The binder covers a patch of the target where a helix runs through a short loop into a strand, offering hydrophobic side chains and backbone groups with charged residues around them. The target is the UPF0102 protein EEL33_02440 from Bacteroidales, or possibly one domain of it, and the design is a 73-residue minibinder.

Target sequence: MIKYFAMSRDTKERDRAFGIFAEDKAVEYYISQGYAIRERNWRFHHIEIDIIAQTGNVVVFVEVKGRSGRDMAAVDAVTVSKMKNMTRGADAYLKRLNGDYEYRYDIFALTGDFDDYEVEVFEDAFVSPLLR

Starting binder: SRREKIRKIIEAFAKHGILSPEVTAALEKMLEKATSPAEFQLVVRSLREYFKQNGGKGISPEEADKLFAEVEQ

The two are predicted to dock like this:
């Protein structure tokens, strides 16, 4: 909490700080639910996946959405382009593991303010558009 | 022995306020259930990723790297 106050002096810096805060809360959430954190801000070419988590043989690719303010809808649409990029990145990541893993895509949404926020977690929020 | 070394890292991070009580308990539970080198390594990776964000509270990045090196082999 305190480490974020000094970072939120203007609108741009506050939005950036709130995004970092949302990612921190997502990591805490997944660990608290029994997931190991494999990666944060994993990059493959121009693709970035915010969090890669795992429990047992299930690997979870997480998109983190942090929205400051109270007018935001709980669900924010993930574009087809974003889904395609996440799917390509996830495929590359899983191939490095050389195993038979189950996997899913989650959205971790945090809205509100640093000291008064709500979390919504959308498990299995979309399927690979490459299968369509 | 690997389990004991990882447990000491968890305890050190908790003592310095790097891990919250809830995260500490979750990691200890994961560690207790771990039986394979891969499972131990997942706990260590989780600690590394968490430290990147919350480190610097009495344990420097250099000190943390030494602790991690002892268990990552």
């Amino acid at each position: 909490m305190i480490k974020y106050f000094a970072m939120s002096r203007d609108t741009k810096e506050r939005d950036r700080a709130f995004g970092i805060f949302a990612e921190d809360k997502a990591v805490e959430y997944y660990i608290s639910q029994g997931y190991a954190i494999r990666e944060r801000n994993w990059r493959f070419h121009h693709i970035e996946i915010d969090i890669i988590a795992q429990t047992g043989n299930v690997v979870v690719f997480v998109e983190v959405k942090g929205r400051s303010g109270r007018d935001m809808a709980a669900v924010d649409a993930v574009t087809v382009s974003k889904m395609k990029n996440m799917t390509r990145g996830a495929d590359a990541y899983l191939k490095r593991l050389n195993g038979d893993y189950e996997y899913r895509y989650d959205i971790f949404a945090l809205t509100g303010d640093f000291d008064d926020y709500e979390v919504e977690v959308f498990e299995d929020a979309f399927v690979s558009p490459l299968l369509r | 022995s690997r389990r004991e070394k990882i447990r000491k890292i968890i305890e050190a991070f908790a003592k310095h306020g790097i891990l919250s009580p809830e995260v500490t308990a979750a990691l200890e539970k994961m560690l207790e259930k771990a039986t394979s080198p891969a499972e131990f390594q997942l706990v260590v990776r989780s600690l590394r990723e968490y430290f990147k964000q919350n480190g610097g509270k009495g344990i420097s990045p250099e000190e943390a790297d030494k602790l991690f090196a002892e268990v990552e082999q």

The binder's second helix lies against target residues from Glu28 to Ala36, while its third reaches both the target helix and the stretch from Ala36 to Arg40. All structures and binding effects here are computed predictions, and none is an experimental finding.

Each candidate carries mutations in the binder and is compared with the parent, the best design up to that point.

## Candidate 1: p.Ser46Thr

Q: Binder Ser46 hydrogen-bonds to the backbone of target Ile37. Is p.Ser46Thr tolerated without loss of affinity?

A: Yes, and predicted affinity even improves, so this becomes the parent. Threonine keeps the hydrogen bond and also packs against target Ile31 and Ile37, although binder Met30 loses touch with Ile31. The extra methyl group probably fills hydrophobic space while the hydroxyl continues its job.

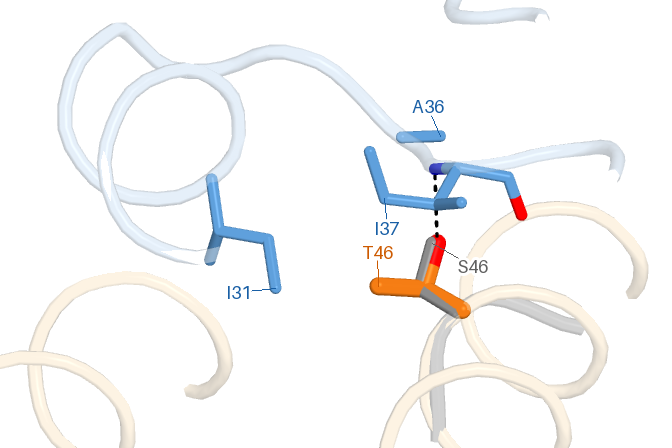
Binder p.Ser46Thr, with the old side chain in gray, the new one in orange, and target Ile31, Ala36 and Ile37 in blue. Throughout, dashed lines are the polar contacts of just the one model drawn; the description keeps to bonds found in a majority of the models.

## Candidate 2: p.Thr46Met

Q: Binder Thr46 now sits against target Ile31 and Ile37, bonded to the latter's backbone. Can I order p.Thr46Met without worrying about losing binding?

A: No, predicted binding drops sharply, and no reliable complex emerges. Methionine has no hydroxyl and is probably too long for a spot that suits serine and threonine. Thr46 stays.

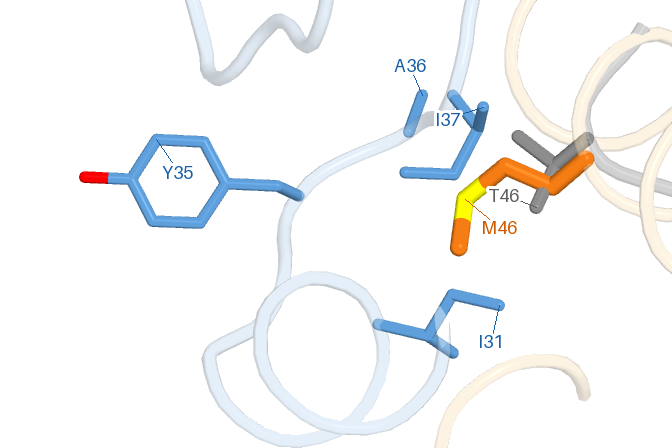
p.Thr46Met laid onto the parent's pose, near target Ile31, Tyr35, Ala36 and Ile37.

## Candidate 3: p.Glu49Asp

Q: Binder Glu49 rests on target Ile37 and Arg40. How does p.Glu49Asp affect recognition of the target?

A: Predicted recognition suffers badly, with the binder's placement left uncertain, so the mutation is dropped. Aspartate has the same charge but is one carbon shorter. It may offer less packing surface and hold that charge awkwardly close to Ile37, and it is also a poorer helix former.

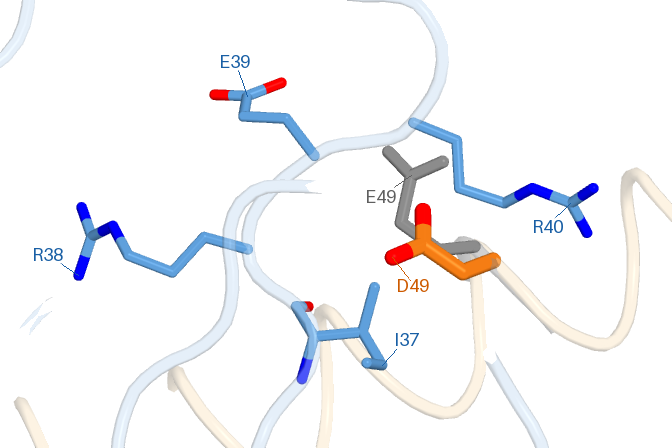
p.Glu49Asp overlaid on the parent's pose, with target Ile37, Arg38, Glu39 and Arg40.

## Candidate 4: p.Arg45Asn

Q: Binder Arg45 hydrogen-bonds to the backbone of target Arg38 and forms a salt bridge with target Glu39. Does p.Arg45Asn make the association less stable?

A: No, computed stability is about the same, and the parent keeps Arg45. Asparagine gives up the salt bridge but bonds to the backbone of both target Ile37 and Arg38. This suggests that gripping the strand's backbone can make up for losing the charge pair.

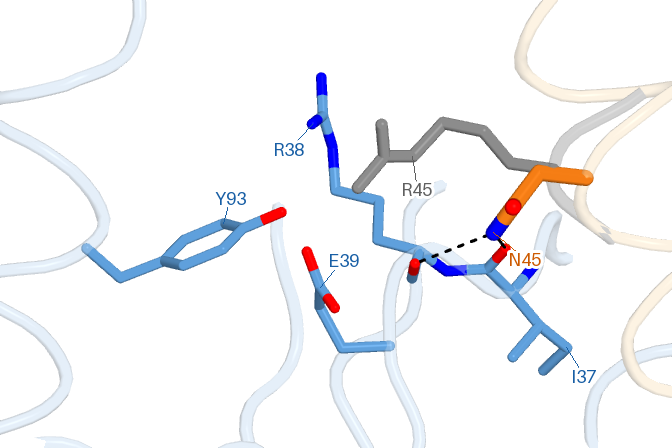
p.Arg45Asn beside target Ile37, Arg38, Glu39 and Tyr93.

## Candidate 5: p.Ala38Gln and p.Glu49Met

Q: Binder Ala38 has no consistent contact with the target, while binder Glu49 leans on target Ile37 and Arg40. Is combining p.Ala38Gln with p.Glu49Met neutral for binding?

A: No, it is predicted to be beneficial, and both mutations enter the parent. Gln38 likewise makes no lasting contact, and Met49 keeps the same partners. Binder Val23 picks up target Glu28, while binder Gln53 lets go of target Asp24. A long, uncharged side chain plausibly suits Ile37 better than an acid does, but neither mutation is tested alone, so the credit stays shared.

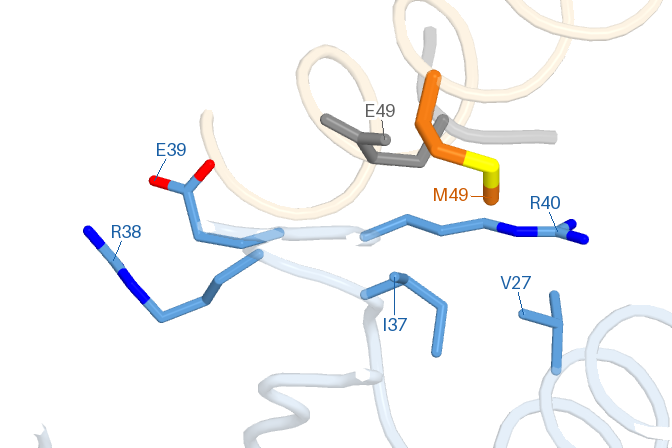
p.Glu49Met among target Val27, Ile37, Arg38, Glu39 and Arg40.

## Candidate 6: p.Met30Gln

Q: Binder Met30 lies across target Gly34, Tyr35 and Ala36. Is p.Met30Gln tolerated without loss of affinity?

A: No, the predicted loss is large, and Met30 stays. Glutamine still touches Gly34 and forms hydrogen bonds to the backbone of target Ile31 and Tyr35, but the packing on Tyr35 and Ala36 goes. Burying an amide means stripping away its water, and the new bonds apparently do not repay that cost and the lost hydrophobic contact.

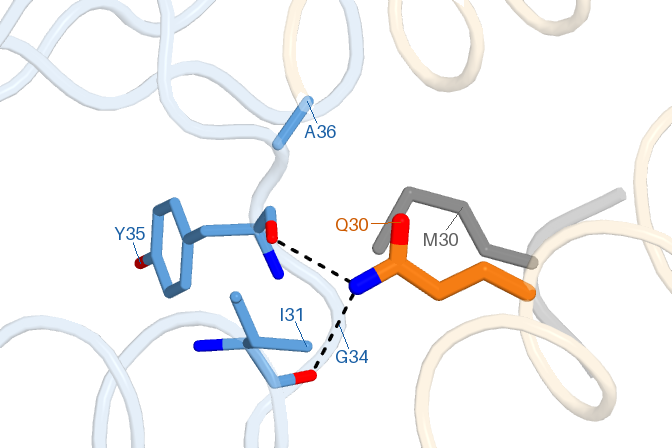
p.Met30Gln next to target Ile31, Gly34, Tyr35 and Ala36.

## Candidate 7: p.Leu27Ile and p.Leu42Ala

Q: Binder Leu27 touches target Ile31, and binder Leu42 nestles against target Ala36, Arg38 and Gln54. Can I safely order p.Leu27Ile together with p.Leu42Ala?

A: No, binding is expected to fall steeply, and the pair is discarded. The modelling finds no convincing arrangement of the two proteins. Alanine removes most of a packing side chain, while isoleucine moves a branch next to the helix backbone. Either or both could be responsible.

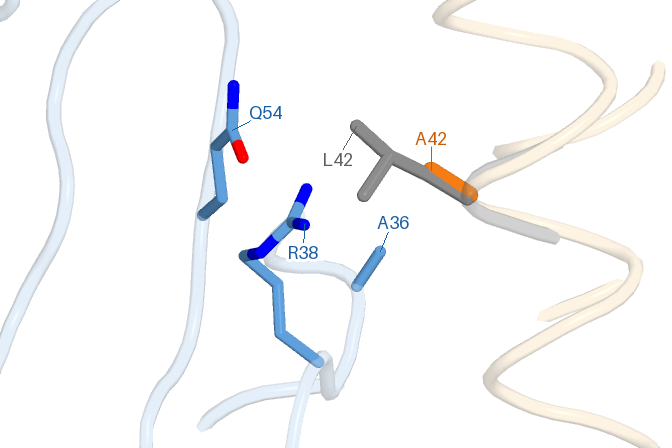
p.Leu42Ala superimposed on the parent's pose, with target Ala36, Arg38 and Gln54.

## Candidate 8: p.Val23Arg and p.Arg45Lys

Q: Binder Val23 rests on target Glu28. Binder Arg45 bonds to the backbone of target Arg38, packs against that residue despite their like charges, and pairs with target Glu39. Could you help me understand what p.Val23Arg plus p.Arg45Lys does to recognition?

A: Predicted recognition suffers greatly, with no dependable binding mode, and neither is kept. Arginine may be too bulky at position 23, even with an acid nearby, and lysine may not reproduce arginine's hydrogen-bond geometry. The two effects cannot be separated here.

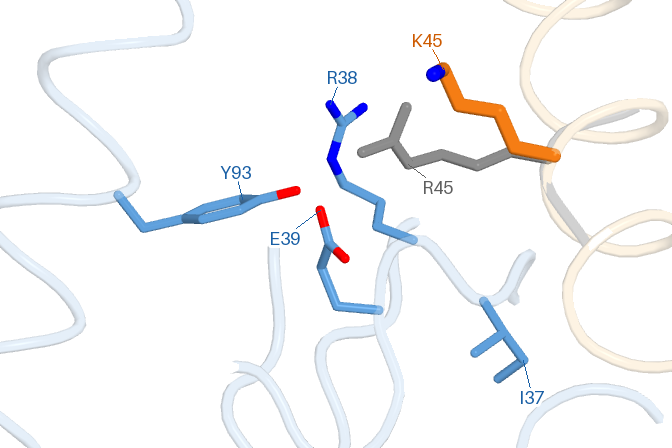
p.Arg45Lys placed on the parent's pose, near target Ile37, Arg38, Glu39 and Tyr93.

## Candidate 9: p.Ala26Gly and p.Pro37Lys

Q: Binder Ala26 sits against target Ile31, whereas binder Pro37 makes no regular contact with the target. Do p.Ala26Gly and p.Pro37Lys together make the association less stable?

A: Yes, the modelled association is much less stable, so the parent stands. Gly26 only grazes Ile31, Lys37 finds no steady partner, and binder Gln53 loses its packing on target Arg40. Both mutations could loosen the binder's helices, but this candidate alone cannot divide the blame.

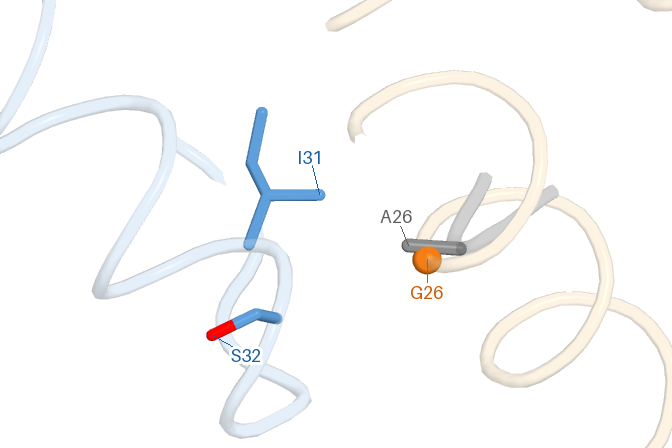
p.Ala26Gly facing target Ile31 and Ser32.

## Candidate 10: p.Ala26Gly

Q: The methyl group of binder Ala26 meets target Ile31. Is p.Ala26Gly by itself a neutral change?

A: No, it is predicted to be detrimental, though less so than the previous pair, and Ala26 stays. Glycine again hardly reaches Ile31, and a new contact from binder Met30 to that residue does not compensate. Lost packing and a more flexible helix are likely reasons. The comparison suggests that p.Pro37Lys adds harm, perhaps through the binder's fold.

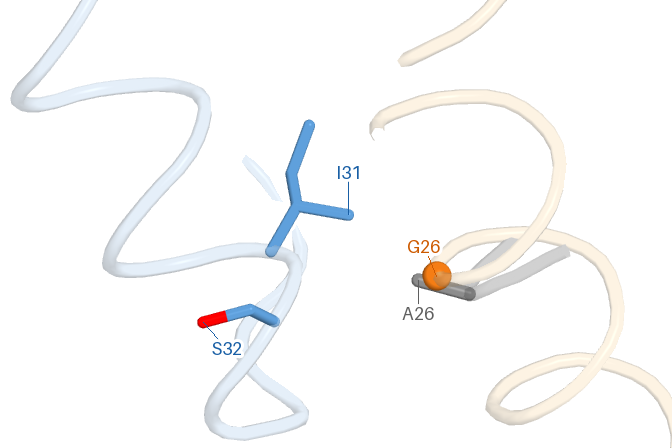
The lone p.Ala26Gly mutation, with target Ile31 and Ser32.

## Candidate 11: p.Glu22Ile

Q: In this parent, binder Glu22 has no persistent contact with the target. Is p.Glu22Ile tolerated without loss of affinity?

A: No, predicted affinity falls a long way, and the mutation is left behind. Isoleucine makes no steady contact either, so the contacts do not explain the result. An exposed hydrophobic side chain may simply suit this helix less well than glutamate.

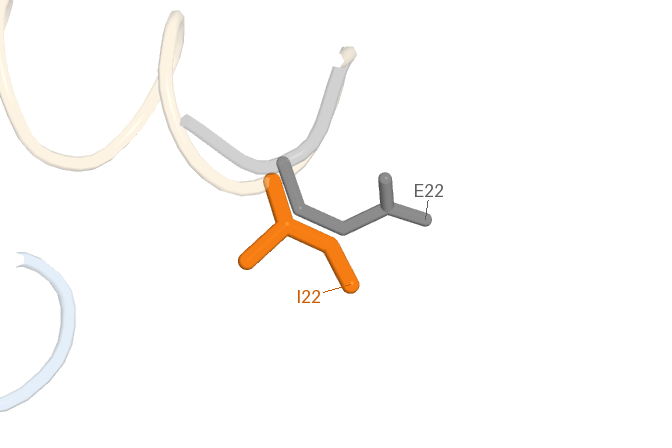
p.Glu22Ile, with no target residue close enough to be drawn.

## Candidate 12: p.Val23Pro

Q: Binder Val23, in the second helix, packs against target Glu28. Can I order p.Val23Pro without worrying about binding?

A: No, expected binding is far weaker, and the complex cannot be modelled with confidence. Proline lacks a backbone amide hydrogen and restricts the chain's geometry, so it may distort the helix where it meets the target. The parent keeps valine.

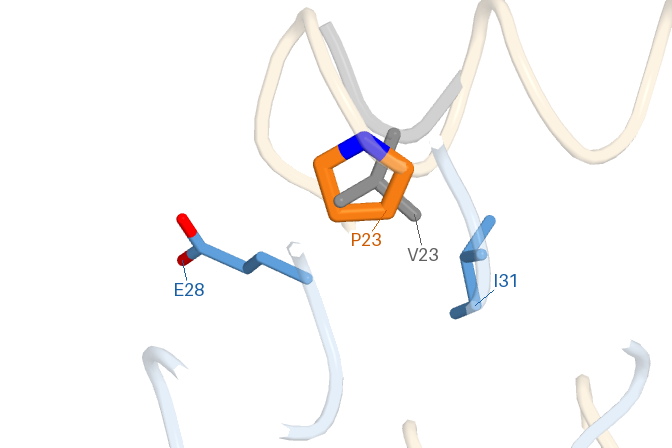
p.Val23Pro laid onto the parent's pose, beside target Glu28 and Ile31.

## Candidate 13: p.Arg45Ile

Q: Binder Arg45 lies along target Arg38, bonding to its backbone and forming a salt bridge with target Glu39. What does p.Arg45Ile do to recognition?

A: Predicted recognition suffers heavily, and Arg45 remains. Isoleucine packs on target Ala36 and Arg38 but makes neither polar interaction. The interface also shifts: binder Val23, Met30 and Tyr50 lose packing, binder Met49 reaches Arg38, and binder Glu22 meets the like-charged target Glu28. Since asparagine manages without the salt bridge, the missing backbone hydrogen bond is the likelier cause.

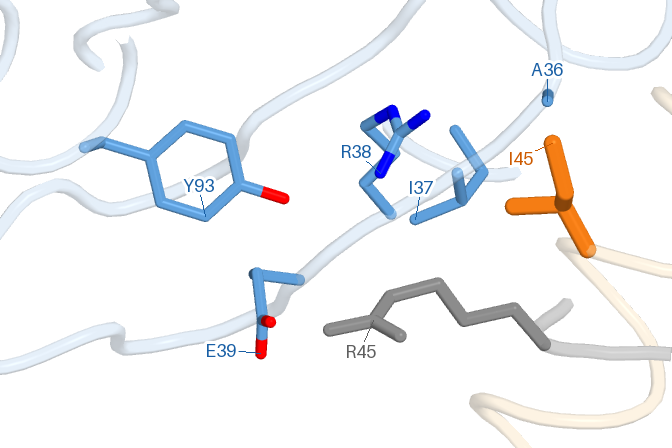
p.Arg45Ile with target Ala36, Ile37, Arg38, Glu39 and Tyr93.

## Candidate 14: p.Leu42Tyr

Q: Binder Leu42 fits against target Ala36, Arg38 and Gln54. Does p.Leu42Tyr make the association less stable?

A: Yes, computed stability is far lower, and no trustworthy docked structure results. A large, rigid ring probably cannot fit where leucine does. Leu42 is retained.

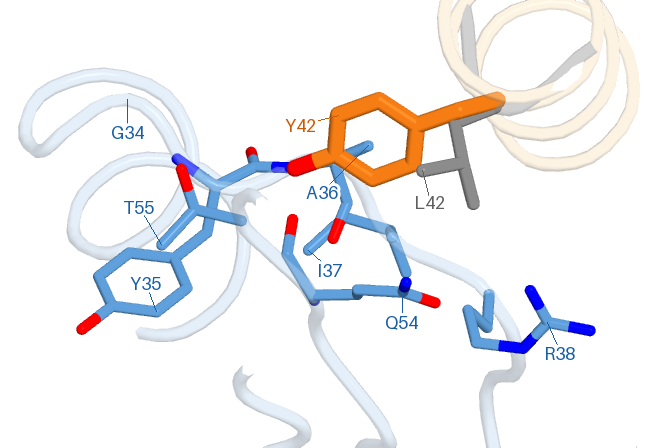
p.Leu42Tyr overlaid on the parent's pose, near target residues including Ala36, Arg38 and Gln54.

## Candidate 15: p.Val23His

Q: Binder Val23 makes its contact with target Glu28. Is p.Val23His neutral as far as binding goes?

A: No, it is predicted to be highly detrimental, leaving the binder without a well-defined position, and it is set aside. Histidine is larger and more polar than valine. Taken with the proline and arginine candidates, this suggests a need for a compact, nonpolar residue that leaves the helix intact.

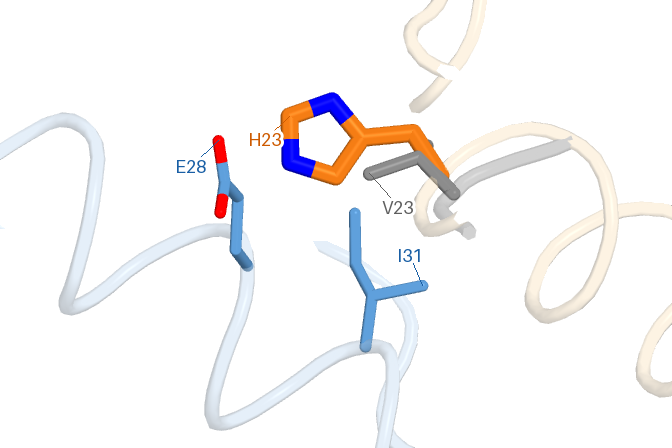
p.Val23His superimposed on the parent's pose, with target Glu28 and Ile31.

## Candidate 16: p.Met30Glu

Q: Binder Met30 covers target Gly34, Tyr35 and Ala36. Is p.Met30Glu tolerated without loss of affinity?

A: No, much of the predicted affinity is lost, and no credible complex forms in the model. Glutamate would press a negative charge against an uncharged stretch of the target. As with glutamine, the likely problem is a polar group replacing hydrophobic cover, and Met30 stays.

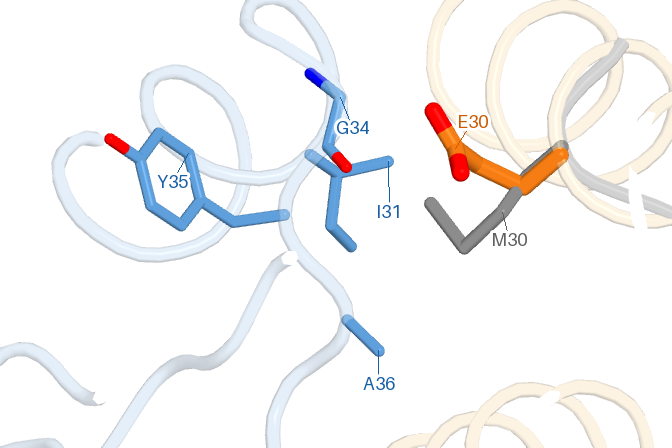
p.Met30Glu placed on the parent's pose, next to target Ile31, Gly34, Tyr35 and Ala36.

## Candidate 17: p.Tyr50Met

Q: Binder Tyr50 packs against target Val27 and Ile31. Can I order p.Tyr50Met without worrying about losing binding?

A: Yes, binding is predicted to improve, and this becomes the parent. Methionine keeps only the Ile31 contact, but binder Glu22 and Ala26 now reach target Ser32. Binder Met49 trades target Arg40 for Glu39, binder Gln53 stops packing on Arg40, and binder Arg45 no longer has its charge close to that of target Arg38. A slimmer, flexible side chain may let both helices settle more comfortably.

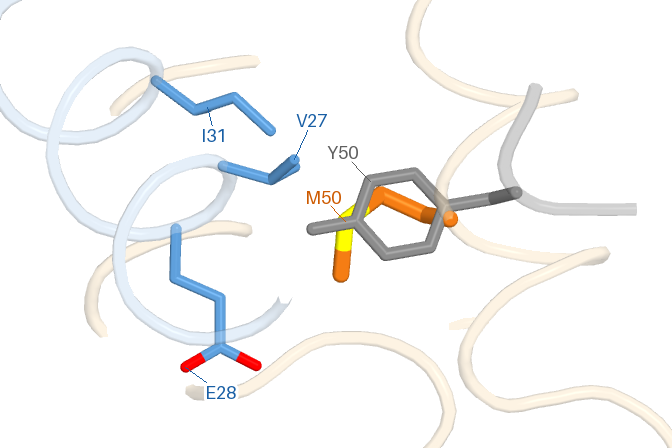
p.Tyr50Met against target Val27, Glu28 and Ile31.

## Candidate 18: p.Gln53Lys

Q: Binder Gln53 touches target Asp24 and hydrogen-bonds to target Glu28 and Arg40. How does p.Gln53Lys affect recognition?

A: Predicted recognition suffers, so Gln53 stays. Lysine packs on Asp24 and Glu28 and gains a salt bridge with Glu28, but loses the bond to Arg40. Glutamine's amide can both donate and accept hydrogen bonds, which probably suits a position between opposite charges better than lysine, a donor only.

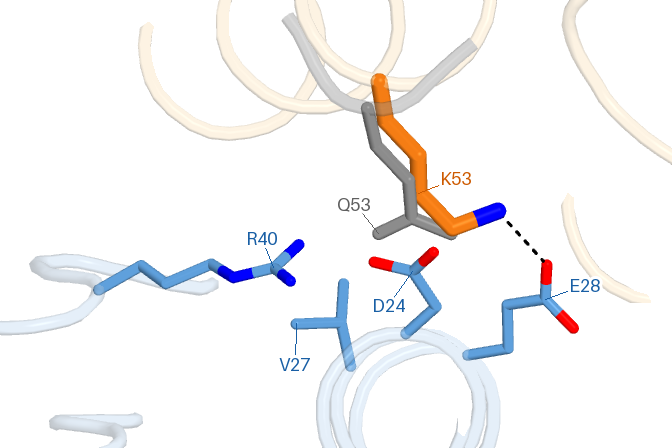
p.Gln53Lys among target Asp24, Val27, Glu28 and Arg40.

## The final design

The best design is candidate 17, carrying p.Ala38Gln, p.Ser46Thr, p.Glu49Met and p.Tyr50Met. It is predicted to bind far better than the starting design, with a confidently modelled interface.

Final binder: SRREKIRKIIEAFAKHGILSPEVTAALEKMLEKATSPQEFQLVVRTLRMMFKQNGGKGISPEEADKLFAEVEQ

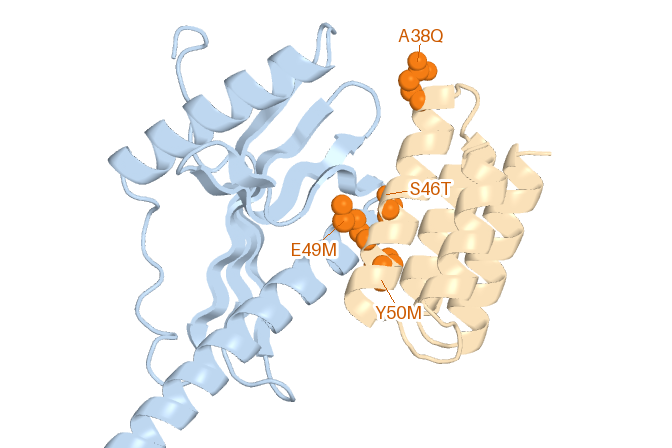
The whole final complex, with the target in pale blue, the binder in pale orange, and side chains that differ from the start as orange spheres.

## What this target wants

The predictions favor closely fitted hydrophobic side chains around target Ile31, supplied by binder Val23, Ala26, Leu27, Thr46 and Met50. Binder Met30 covers target Gly34 to Ala36, and Leu42 fits against target Ala36, Arg38 and Gln54. Binder Met49 lies on target Ile37, though its predicted benefit is only seen together with Gln38.

Along the target strand, the models favor side chains that hydrogen-bond to backbone: threonine at binder position 46, and arginine or asparagine at 45. At position 53, between target Glu28 and Arg40, they prefer neutral glutamine to lysine.

They disfavor extra bulk at binder positions 23, 42 and 46, polar replacements at 30, isoleucine at 45, aspartate at 49, and proline at 23 or glycine at 26. Binder Glu22, and probably Pro37, are also best left alone, even though they contribute little direct contact.